# Recognition of a CBS domain-containing protein by an antibody Fv

The target is a CBS domain-containing protein, or possibly one domain of it, with this sequence: MIDQMVGDVMTRSVQTIPPETTACDVATLFADHDIGSAVVVDPETGEYIGIVTASDIMRQVAAGADIEFVRVDAFLSTPLITTASTEDIHTAATLMKEHSIRRLPVTDDGDIVGILTTTDLTHYLPRLRNTILRGRNDLAAQ

Its site combines strands, several acidic loops and a partly hydrophobic patch at the edge of a helix. The binder is an antibody Fv, and the starting design is: VH: QVQLVQSGAEVKKPGASVKVSCKAFGYTFTWYQMHWVRQAPGQGLEWVGWIAANRNKTNYAQKFQGRVTMTRDTSISTAYMELSRLRSDDTAVYYCARLDFFFLSFVIWGQGTMVTVSS VL: DIQMTQSPSSVSASVGDRVTIACRASESNRNNFNWYQQRPGKAPQLLIYAASNLQSGVPSRFSGSGSGTDFTLTINSLQPEDFATYYCQQGNPRTTTFGGGTKLEIK

Computed backbone of the complex, before any changes:
């Protein structure tokens, strides 16, 4: 428990996109860079306003959206749920479970410093698996 | 092709002002922040600030607060940086650079504008 | 504001040498870390983005590594065209900071 903070396990490189990016362009960026999410940045303020995931793109396809034209600002997840790099990973995992999110941006002093994913938690599975409060699905906080 | 083209070199006296332009080609100008970075002769890169993509919202490095004004004219895809009350230590090459939000990096730079401040 | 400490300020090396340049951020809360090469009289050019990824067209002798506060640029088998000044940069959509630069000179 006390051995692992969010900052110790998180993905440090965080990709960002402006809100006018089309779903098709996001899908292309995700495929080209082998990533599954990006944080949305307001180019007018520099503030982090939401997150978009590969699942969000798939939901747009399933809904019949015209992905060449639909913009991220039409479907991004808001408000942005975040944690601190100094938070313990069990508290962060609980937050992800409570909000049904698999990607948790990490902020320190209002700046994004990383993103905690269920994959990151899986890499530390032996410690997480010994936690009494974890069920069989806790590892992949769907 | 994406490029940034800056105005020509300027020679100014101390106390004057200079306004450098940066014209964008080959991309949607209103989608990106424009940043300004300067470099005094023999010195490193120094970030000056940025202007917002759509509005005249700006953010300046503390050192330049009160002396720099950044503006833009979206009808001609051009950003401007004006530096007032010039001093000899403002002699530098001034670059515009477009922020790439995906990497938070500067792939596209202007060619630079030499501003010389001498009596 | 984040301070970027880049070292060494200059290095003399020969063709074929391995050179390592370091950059330290004052806080660990930045990880979009980029490296630039600047040849005399030219604008900077991006070499490495997101700590370790080569920009298109950059030779594989360049590599970047690091996380948190400590980042390095390594040039393996130095070539004549690599004699330039190198800058680190911490990317941020609100503010950005460059390191002080490292001048790489031919010995």
């Amino acid at each position: 428990m006390i051995d692992q903070m969010v900052g110790d396990v998180m993905t440090r490189s965080v990709q960002t996109i402006p809100p006018e990016t089309t779903a098709c362009d996001v899908a292309t960026l995700f495929a080209d860079h082998d990533i599954g999410s990006a944080v949305v940045v307001d180019p007018e303020t520099g503030e982090y306003i939401g997150i978009v995931t590969a699942s969000d793109i798939m939901r747009q396809v399933a809904a019949g959206a015209d992905i060449e034209f639909v913009r991220v600002d039409a479907f991004l997840s808001t408000p942005l749920i975040t944690t601190a790099s100094t938070e313990d990973i069990h508290t962060a995992a609980t937050l992800m479970k409570e909000h049904s999110i698999r990607r948790l941006p990490v902020t320190d002093d209002g700046d994004i410093v990383g993103i905690l994913t269920t994959t990151d938690l899986t890499h530390y599975l032996p410690r997480l698996r010994n936690t009494i409060l974890r069920g069989r699905n806790d590892l992949a906080a769907q | 092709q994406v490029q940034l083209v800056q105005s020509g070199a300027e020679v100014k006296k101390p106390g004057a002002s200079v306004k450098v332009s940066c014209k964008a080609f080959g991309y949607t100008f209103t989608w990106y922040q424009m940043h300004w970075v300067r470099q005094a002769p023999g010195q490193g890169l120094e970030w000056v600030g940025w202007i917002a993509a759509n509005r005249n919202k700006t953010n300046y490095a503390q050192k330049f607060q009160g002396r720099v004004t950044m503006t833009r004219d979206t009808s001609i895809s051009t950003a401007y940086m004006e530096l007032s009350r010039l001093r000899s230590d403002d002699t530098a090459v001034y670059y515009c650079a477009r922020l790439d939000f995906f990497f938070l990096s500067f792939v596209i730079w202007g060619q630079g504008t030499m501003v010389t401040v001498s009596s | 504001d984040i301070q970027m400490t880049q070292s060494p300020s200059s290095v003399s090396a020969s063709v074929g040498d391995r050179v390592t340049i370091a950059c330290r951020a004052s806080e660990s809360n930045r990880n979009n870390f980029n490296w630039y090469q600047q040849r005399p009289g030219k604008a900077p050019q991006l070499l490495i983005y997101a700590a370790s990824n080569l920009q298109s067209g950059v030779p594989s002798r360049f590599s970047g590594s690091g996380s948190g506060t400590d980042f390095t640029l390594t040039i393996n088998s130095l070539q004549p065209e690599d004699f330039a000044t190198y800058y680190c940069q911490q990317g941020n959509p609100r503010t950005t900071t460059f390191g002080g630069g490292t001048k790489l000179e031919i010995k």

Every structure and outcome described here is a computational prediction, and none has been measured. Numbering is sequential along each chain and follows no antibody convention. Each round makes one or more replacements in the incumbent, the best design so far, and is judged against it.

Round 1. The replacements are heavy-chain Phe101→Val and light-chain Asn32→Ser. The phenylalanine lies against target Pro18, Val41 and Pro43, with a backbone hydrogen bond to Thr16; the asparagine bonds to the backbone of target Val14. When both enter the binder, predicted affinity falls sharply, and no reliable binding geometry emerges. Valine may underfill the hydrophobic patch, or serine may fall short of its partner; the effects are not separated.

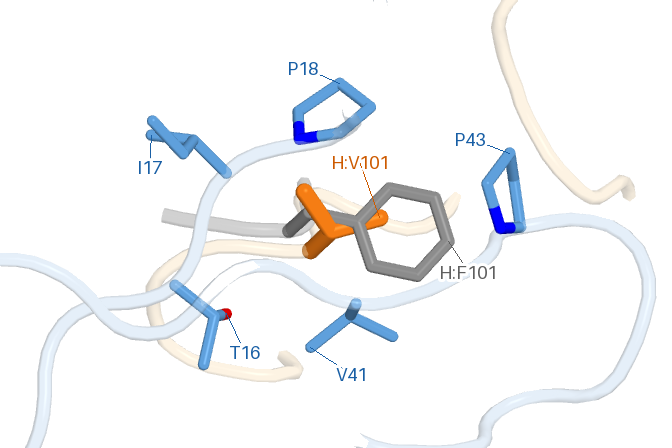
Heavy-chain Phe101→Val overlaid on the earlier pose near target Pro18, Val41 and Pro43, with the old side chain gray, the new one orange and target residues blue. These views use one predicted model apiece and draw its polar contacts as dashes; the text follows the consensus of the predictions, so the two can differ.

Round 2. Heavy-chain Thr30→Arg and Phe102→Tyr accompany light-chain Asn29→Gln. The phenylalanine nestles among target Gln15, Ile17, Leu29, His33 and Ile35 and pairs backbones with Thr16. The threonine grazes target Glu44, and the asparagine target Asp111, Ile112 and Val113. The predicted effect on binding is strongly unfavorable, leaving the binder's placement uncertain. Burying a tyrosine hydroxyl among largely nonpolar neighbors is one possible cost.

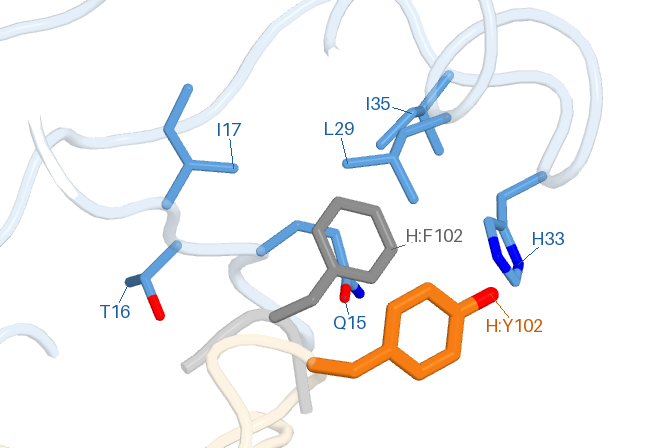
Heavy-chain Phe102→Tyr overlaid on the earlier pose near target Leu29, His33 and Ile35.

Round 3. The change is heavy-chain Ala53→His with light-chain Ala50→Tyr. The first alanine bonds through its backbone to target Glu44, and the second brushes target Ser13. The modelled hold becomes much looser, with no dependable pose. Either ring may crowd a space that suits a methyl group.

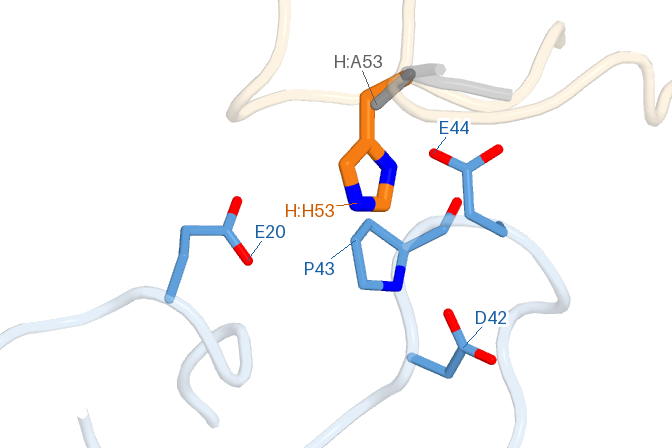
Heavy-chain Ala53→His overlaid on the earlier pose near target Pro43 and Glu44.

Round 4. Heavy-chain Phe102→Tyr, in the patch around target Leu29, now comes with light-chain Arg30→Glu and Asn92→Gly. The arginine lightly touches target Asp111 and Val113, and the asparagine hydrogen-bonds to that aspartate. Introducing the three greatly lowers predicted affinity and leaves the complex ill defined. Placing negative charge near the aspartate while removing its hydrogen-bond donor plausibly contributes.

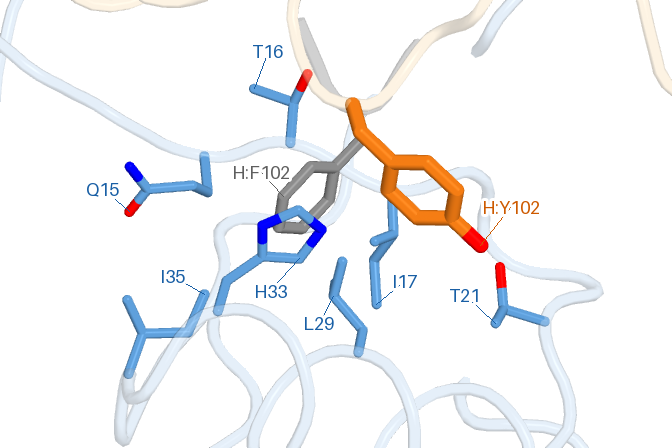
Heavy-chain Phe102→Tyr with target Gln15, Ile17, Leu29, His33 and Ile35.

Round 5. Light-chain Asn92→Ser alone alters the residue that bonds to target Asp111. With serine in place, computed affinity falls steeply, and the binder finds no settled position. Serine can also donate a hydrogen bond, so the loss suggests that the amide's reach and geometry matter.

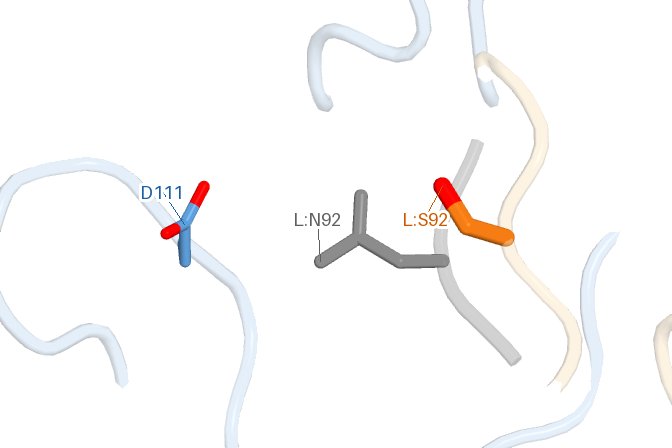
Light-chain Asn92→Ser with target Asp111.

Round 6. Light-chain Asn29→Tyr enlarges a residue that skims target Asp111, Ile112 and Val113. For binding, the prediction is highly unfavorable, and no trustworthy pose results. The ring may not fit beside this strand, or asparagine may help shape its own loop.

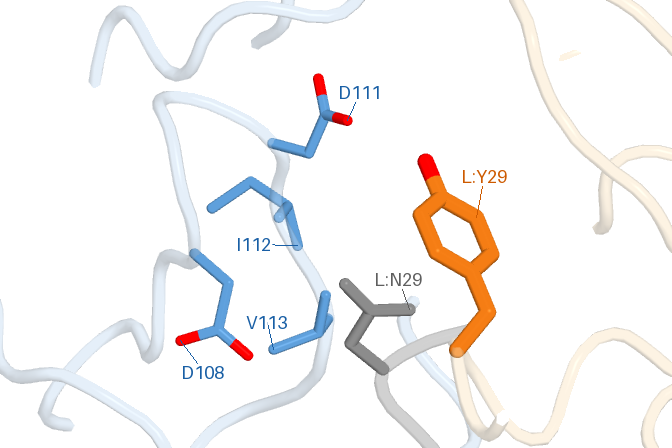
Light-chain Asn29→Tyr with target Asp111, Ile112 and Val113.

Round 7. The change is heavy-chain Trp31→Arg, where the indole rests on target Glu20. The expected hold is far looser, and the arrangement of the partners is uncertain. Although arginine could pair with glutamate, its charge apparently does not make up for the packing of a broad, rigid ring.

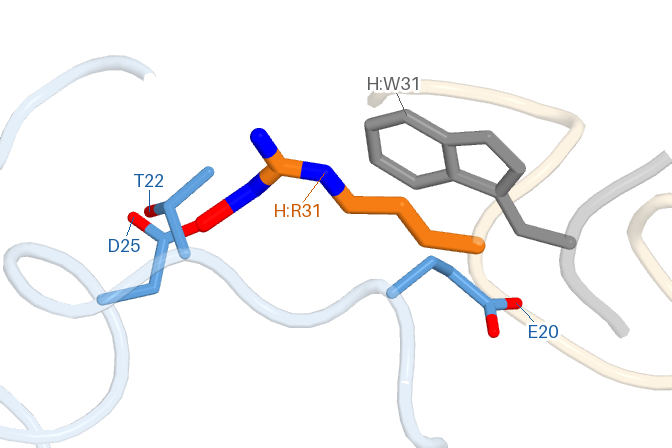
Heavy-chain Trp31→Arg with target Glu20, Thr22 and Asp25.

Round 8. Heavy-chain Ala53→Tyr and Phe102→His join light-chain Arg30→His. The old residues respectively bond to target Glu44, fill the patch around target Leu29, and graze target Asp111 and Val113. Introducing the set lowers modelled affinity drastically, with no reliable contacts to inspect. Bulk in place of alanine or polarity in place of phenylalanine could be responsible, but neither is isolated.

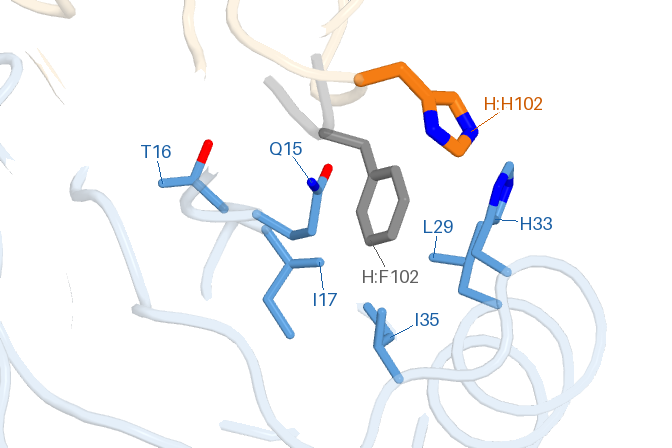
Heavy-chain Phe102→His overlaid on the earlier pose near target Leu29, His33 and Ile35.

Round 9. Heavy-chain Thr30→Arg appears by itself, at a position in marginal contact with target Glu44. When arginine goes in, predicted affinity falls sharply and the pose becomes doubtful. So faint a contact does not explain the loss, but this replacement could by itself account for round 2. The starting design remains the incumbent.

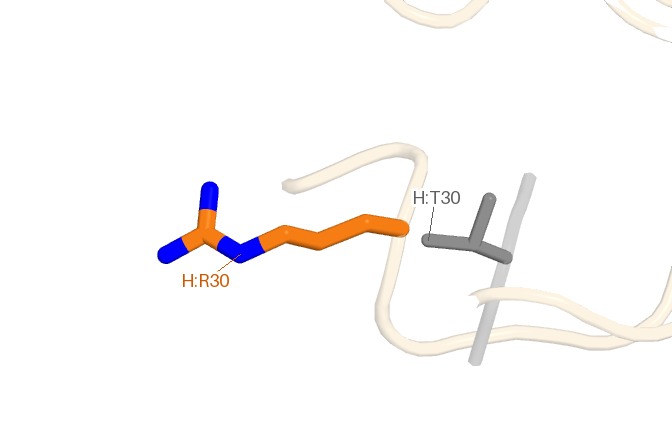
Heavy-chain Thr30→Arg, with no target residue near enough to draw.

Round 10. Heavy-chain Asn56→Gly removes a CDR-H2 side chain that has no lasting target contact. The computed effect on binding is strongly favorable, and the variant becomes the incumbent. Glycine itself only brushes target Glu44, but heavy-chain Lys57 now lies against that glutamate and offers it a backbone hydrogen bond, while heavy-chain Ala53 and Asn54 give up theirs. Glycine tolerates unusual backbone angles, which probably lets the loop settle better around the carboxylate.

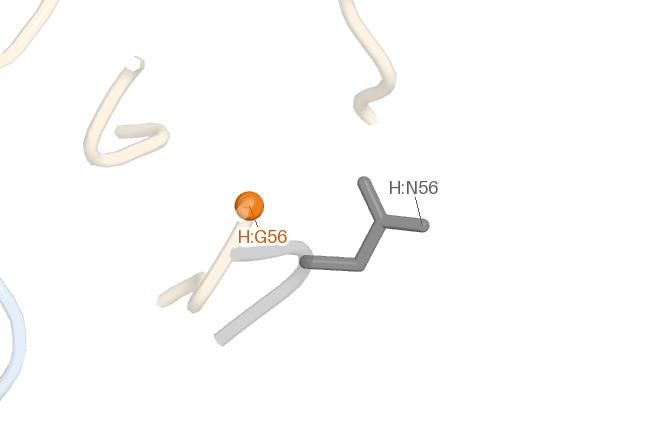
Heavy-chain Asn56→Gly, with no target residue within drawing range.

Round 11. The change is heavy-chain Trp31→Ser, removing the ring that covers target Glu20. The predicted hold is looser, and the incumbent stays. Serine still contacts that glutamate, but heavy-chain Lys57 loses its backbone bond to target Glu44. As in round 7, the indole seems useful, perhaps also steadying the neighboring loop.

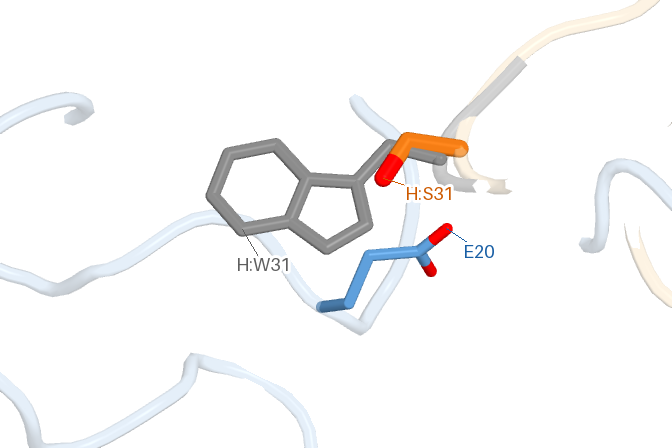
Heavy-chain Trp31→Ser with target Glu20.

Round 12. Heavy-chain Trp31→Ser returns with heavy-chain Lys57→Gly. The tryptophan rests on target Glu20, and the lysine both touches and bonds to target Glu44. Introducing the pair raises predicted affinity, and both are carried forward. Serine only grazes target Pro18 and Glu20, while heavy-chain Gly57 keeps the backbone bond to target Glu44 and heavy-chain Gly56 adds another. Since serine alone is detrimental, the credit goes to the new glycine in this setting, probably for letting the backbone wrap the carboxylate more closely.

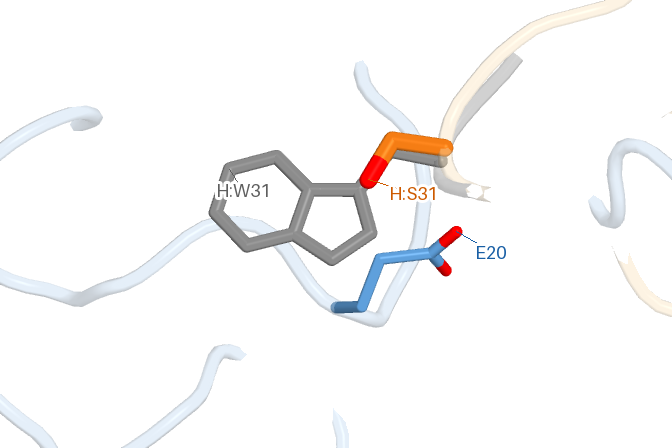
Heavy-chain Trp31→Ser, from the paired replacement, beside target Glu20.

Round 13. Heavy-chain Phe103→Glu and Leu104→Ser make CDR-H3 more polar. The phenylalanine leans on target Gln15 and His33, and the leucine just reaches target Thr16. With both in the binder, expected affinity falls a long way. Glutamate finds no steady partner, serine stays in faint contact, and heavy-chain Phe102 parts from target Ile17. Light-chain Arg30 trades packing on target Ile112 for a salt bridge to Asp111, and light-chain Asn32 gains a bond to target Ser13. These polar gains apparently cannot repay the lost packing.

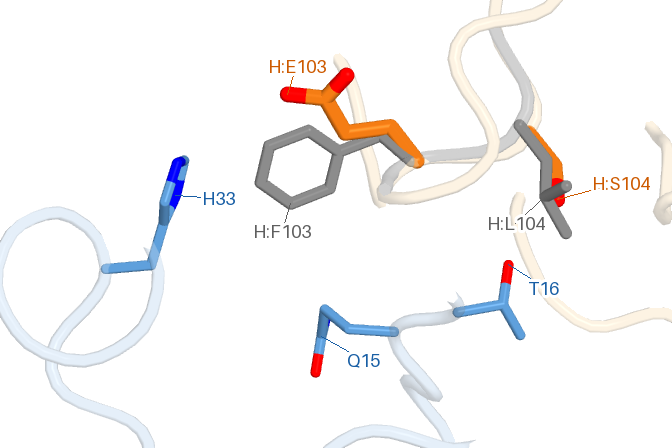
Heavy-chain Phe103→Glu and Leu104→Ser with target Gln15, Thr16 and His33.

Round 14. Heavy-chain Thr30→Tyr accompanies light-chain Asn29→Ile and Arg94→Ala. In the incumbent, the threonine skims target Glu20, and the asparagine target Arg12 and Val113. The arginine lies on target Gly46, bonds to the backbone of Gly110 and forms a salt bridge with Asp111. The modelled effect on binding is very unfavorable, with no convincing pose. Alanine cannot supply those polar contacts, although the other two positions are also sensitive to replacement.

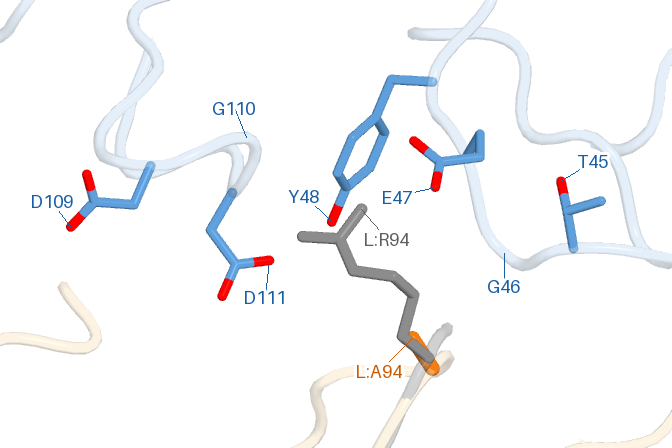
Light-chain Arg94→Ala overlaid on the earlier pose near target Gly46, Gly110 and Asp111.

Round 15. The change is light-chain Ser28→Lys, where serine hydrogen-bonds to target Arg12. The predicted hold is about the same, and the incumbent keeps its serine. Lysine gives up the bond and brings positive charge near the arginine. The contacts do not explain this tolerance, though solvent may screen the repulsion.

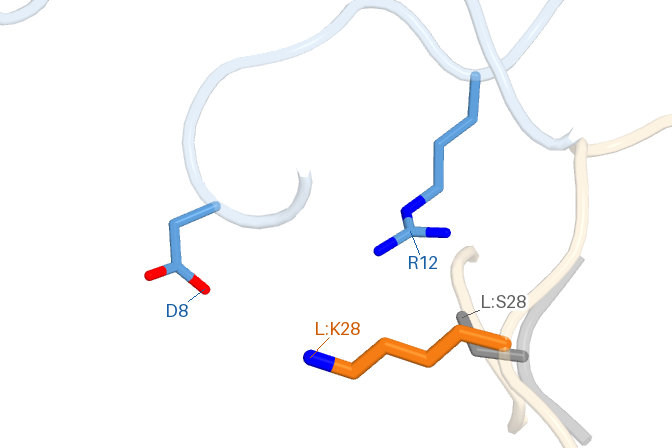
Light-chain Ser28→Lys with target Asp8 and Arg12.

Round 16. Heavy-chain Val107→Asp comes with light-chain Tyr49→Ala and Arg94→Lys. The valine has no persistent target contact, the framework tyrosine grazes target His33, and the arginine engages target Gly46, Gly110 and Asp111. Introducing all three raises computed affinity, and they pass into the incumbent. Neither the new aspartate nor the alanine steadily touches the target. Lysine lies along target Gly46 and Glu47 and forms its salt bridge with the latter. Light-chain Arg30 takes over target Asp111 and meets Val14, while light-chain Asn29 gains a backbone bond to target Arg12. Heavy-chain Phe102 and Phe103 lose their packing against target Ile17 and Gln15, respectively. Giving each acid its own cationic partner may explain the gain, but no replacement can be credited alone.

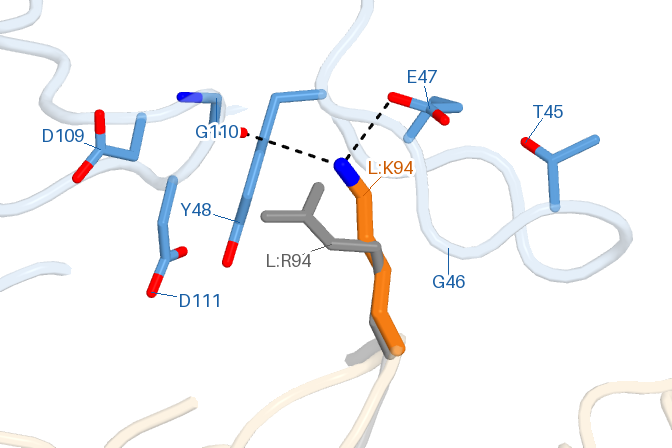
Light-chain Arg94→Lys with target Gly46, Glu47 and Asp111.

The best design overall carries heavy-chain Trp31→Ser, Asn56→Gly, Lys57→Gly and Val107→Asp, with light-chain Tyr49→Ala and Arg94→Lys. It is predicted to bind far better than the start, through a confidently modelled interface. Its sequence is: VH: QVQLVQSGAEVKKPGASVKVSCKAFGYTFTSYQMHWVRQAPGQGLEWVGWIAANRGGTNYAQKFQGRVTMTRDTSISTAYMELSRLRSDDTAVYYCARLDFFFLSFDIWGQGTMVTVSS VL: DIQMTQSPSSVSASVGDRVTIACRASESNRNNFNWYQQRPGKAPQLLIAAASNLQSGVPSRFSGSGSGTDFTLTINSLQPEDFATYYCQQGNPKTTTFGGGTKLEIK

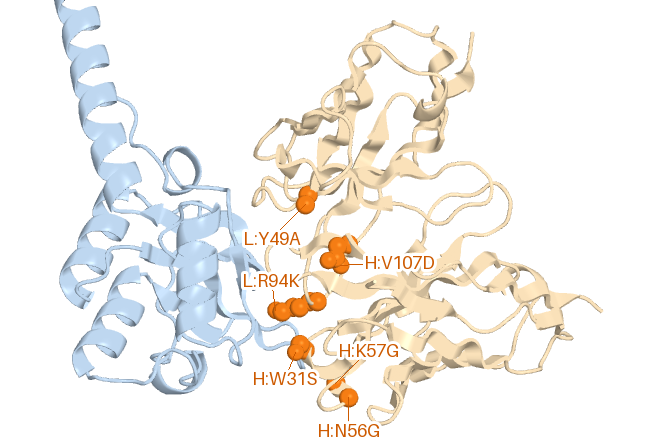
The whole final complex, with the target pale blue, the binder pale orange and side chains that differ from the start as orange spheres.

Against this target, the predictions favor an aromatic center. Heavy-chain Phe101 covers target Pro18, Val41 and Pro43, heavy-chain Phe102 fills the patch at target Leu29, His33 and Ile35, and heavy-chain Phe103 adds packing on the histidine. Every variant with smaller or more polar residues here fares badly, though always with several replacements at once.

Around that center, the acids call for different partners. Target Glu44 is best met by the backbone of heavy-chain residues 55 to 57, with glycine at 56 and 57. Target Glu47 and Asp111 pair with cations, light-chain Lys94 and Arg30, and the aspartate also takes a hydrogen bond from the amide of light-chain Asn92. The predictions argue against shortening that amide, against bulky residues at heavy-chain 30 or light-chain 29, and less directly against rings at heavy-chain 53. They also disfavor arginine at heavy-chain 31: a nearby acid is not reason enough to add a positive charge.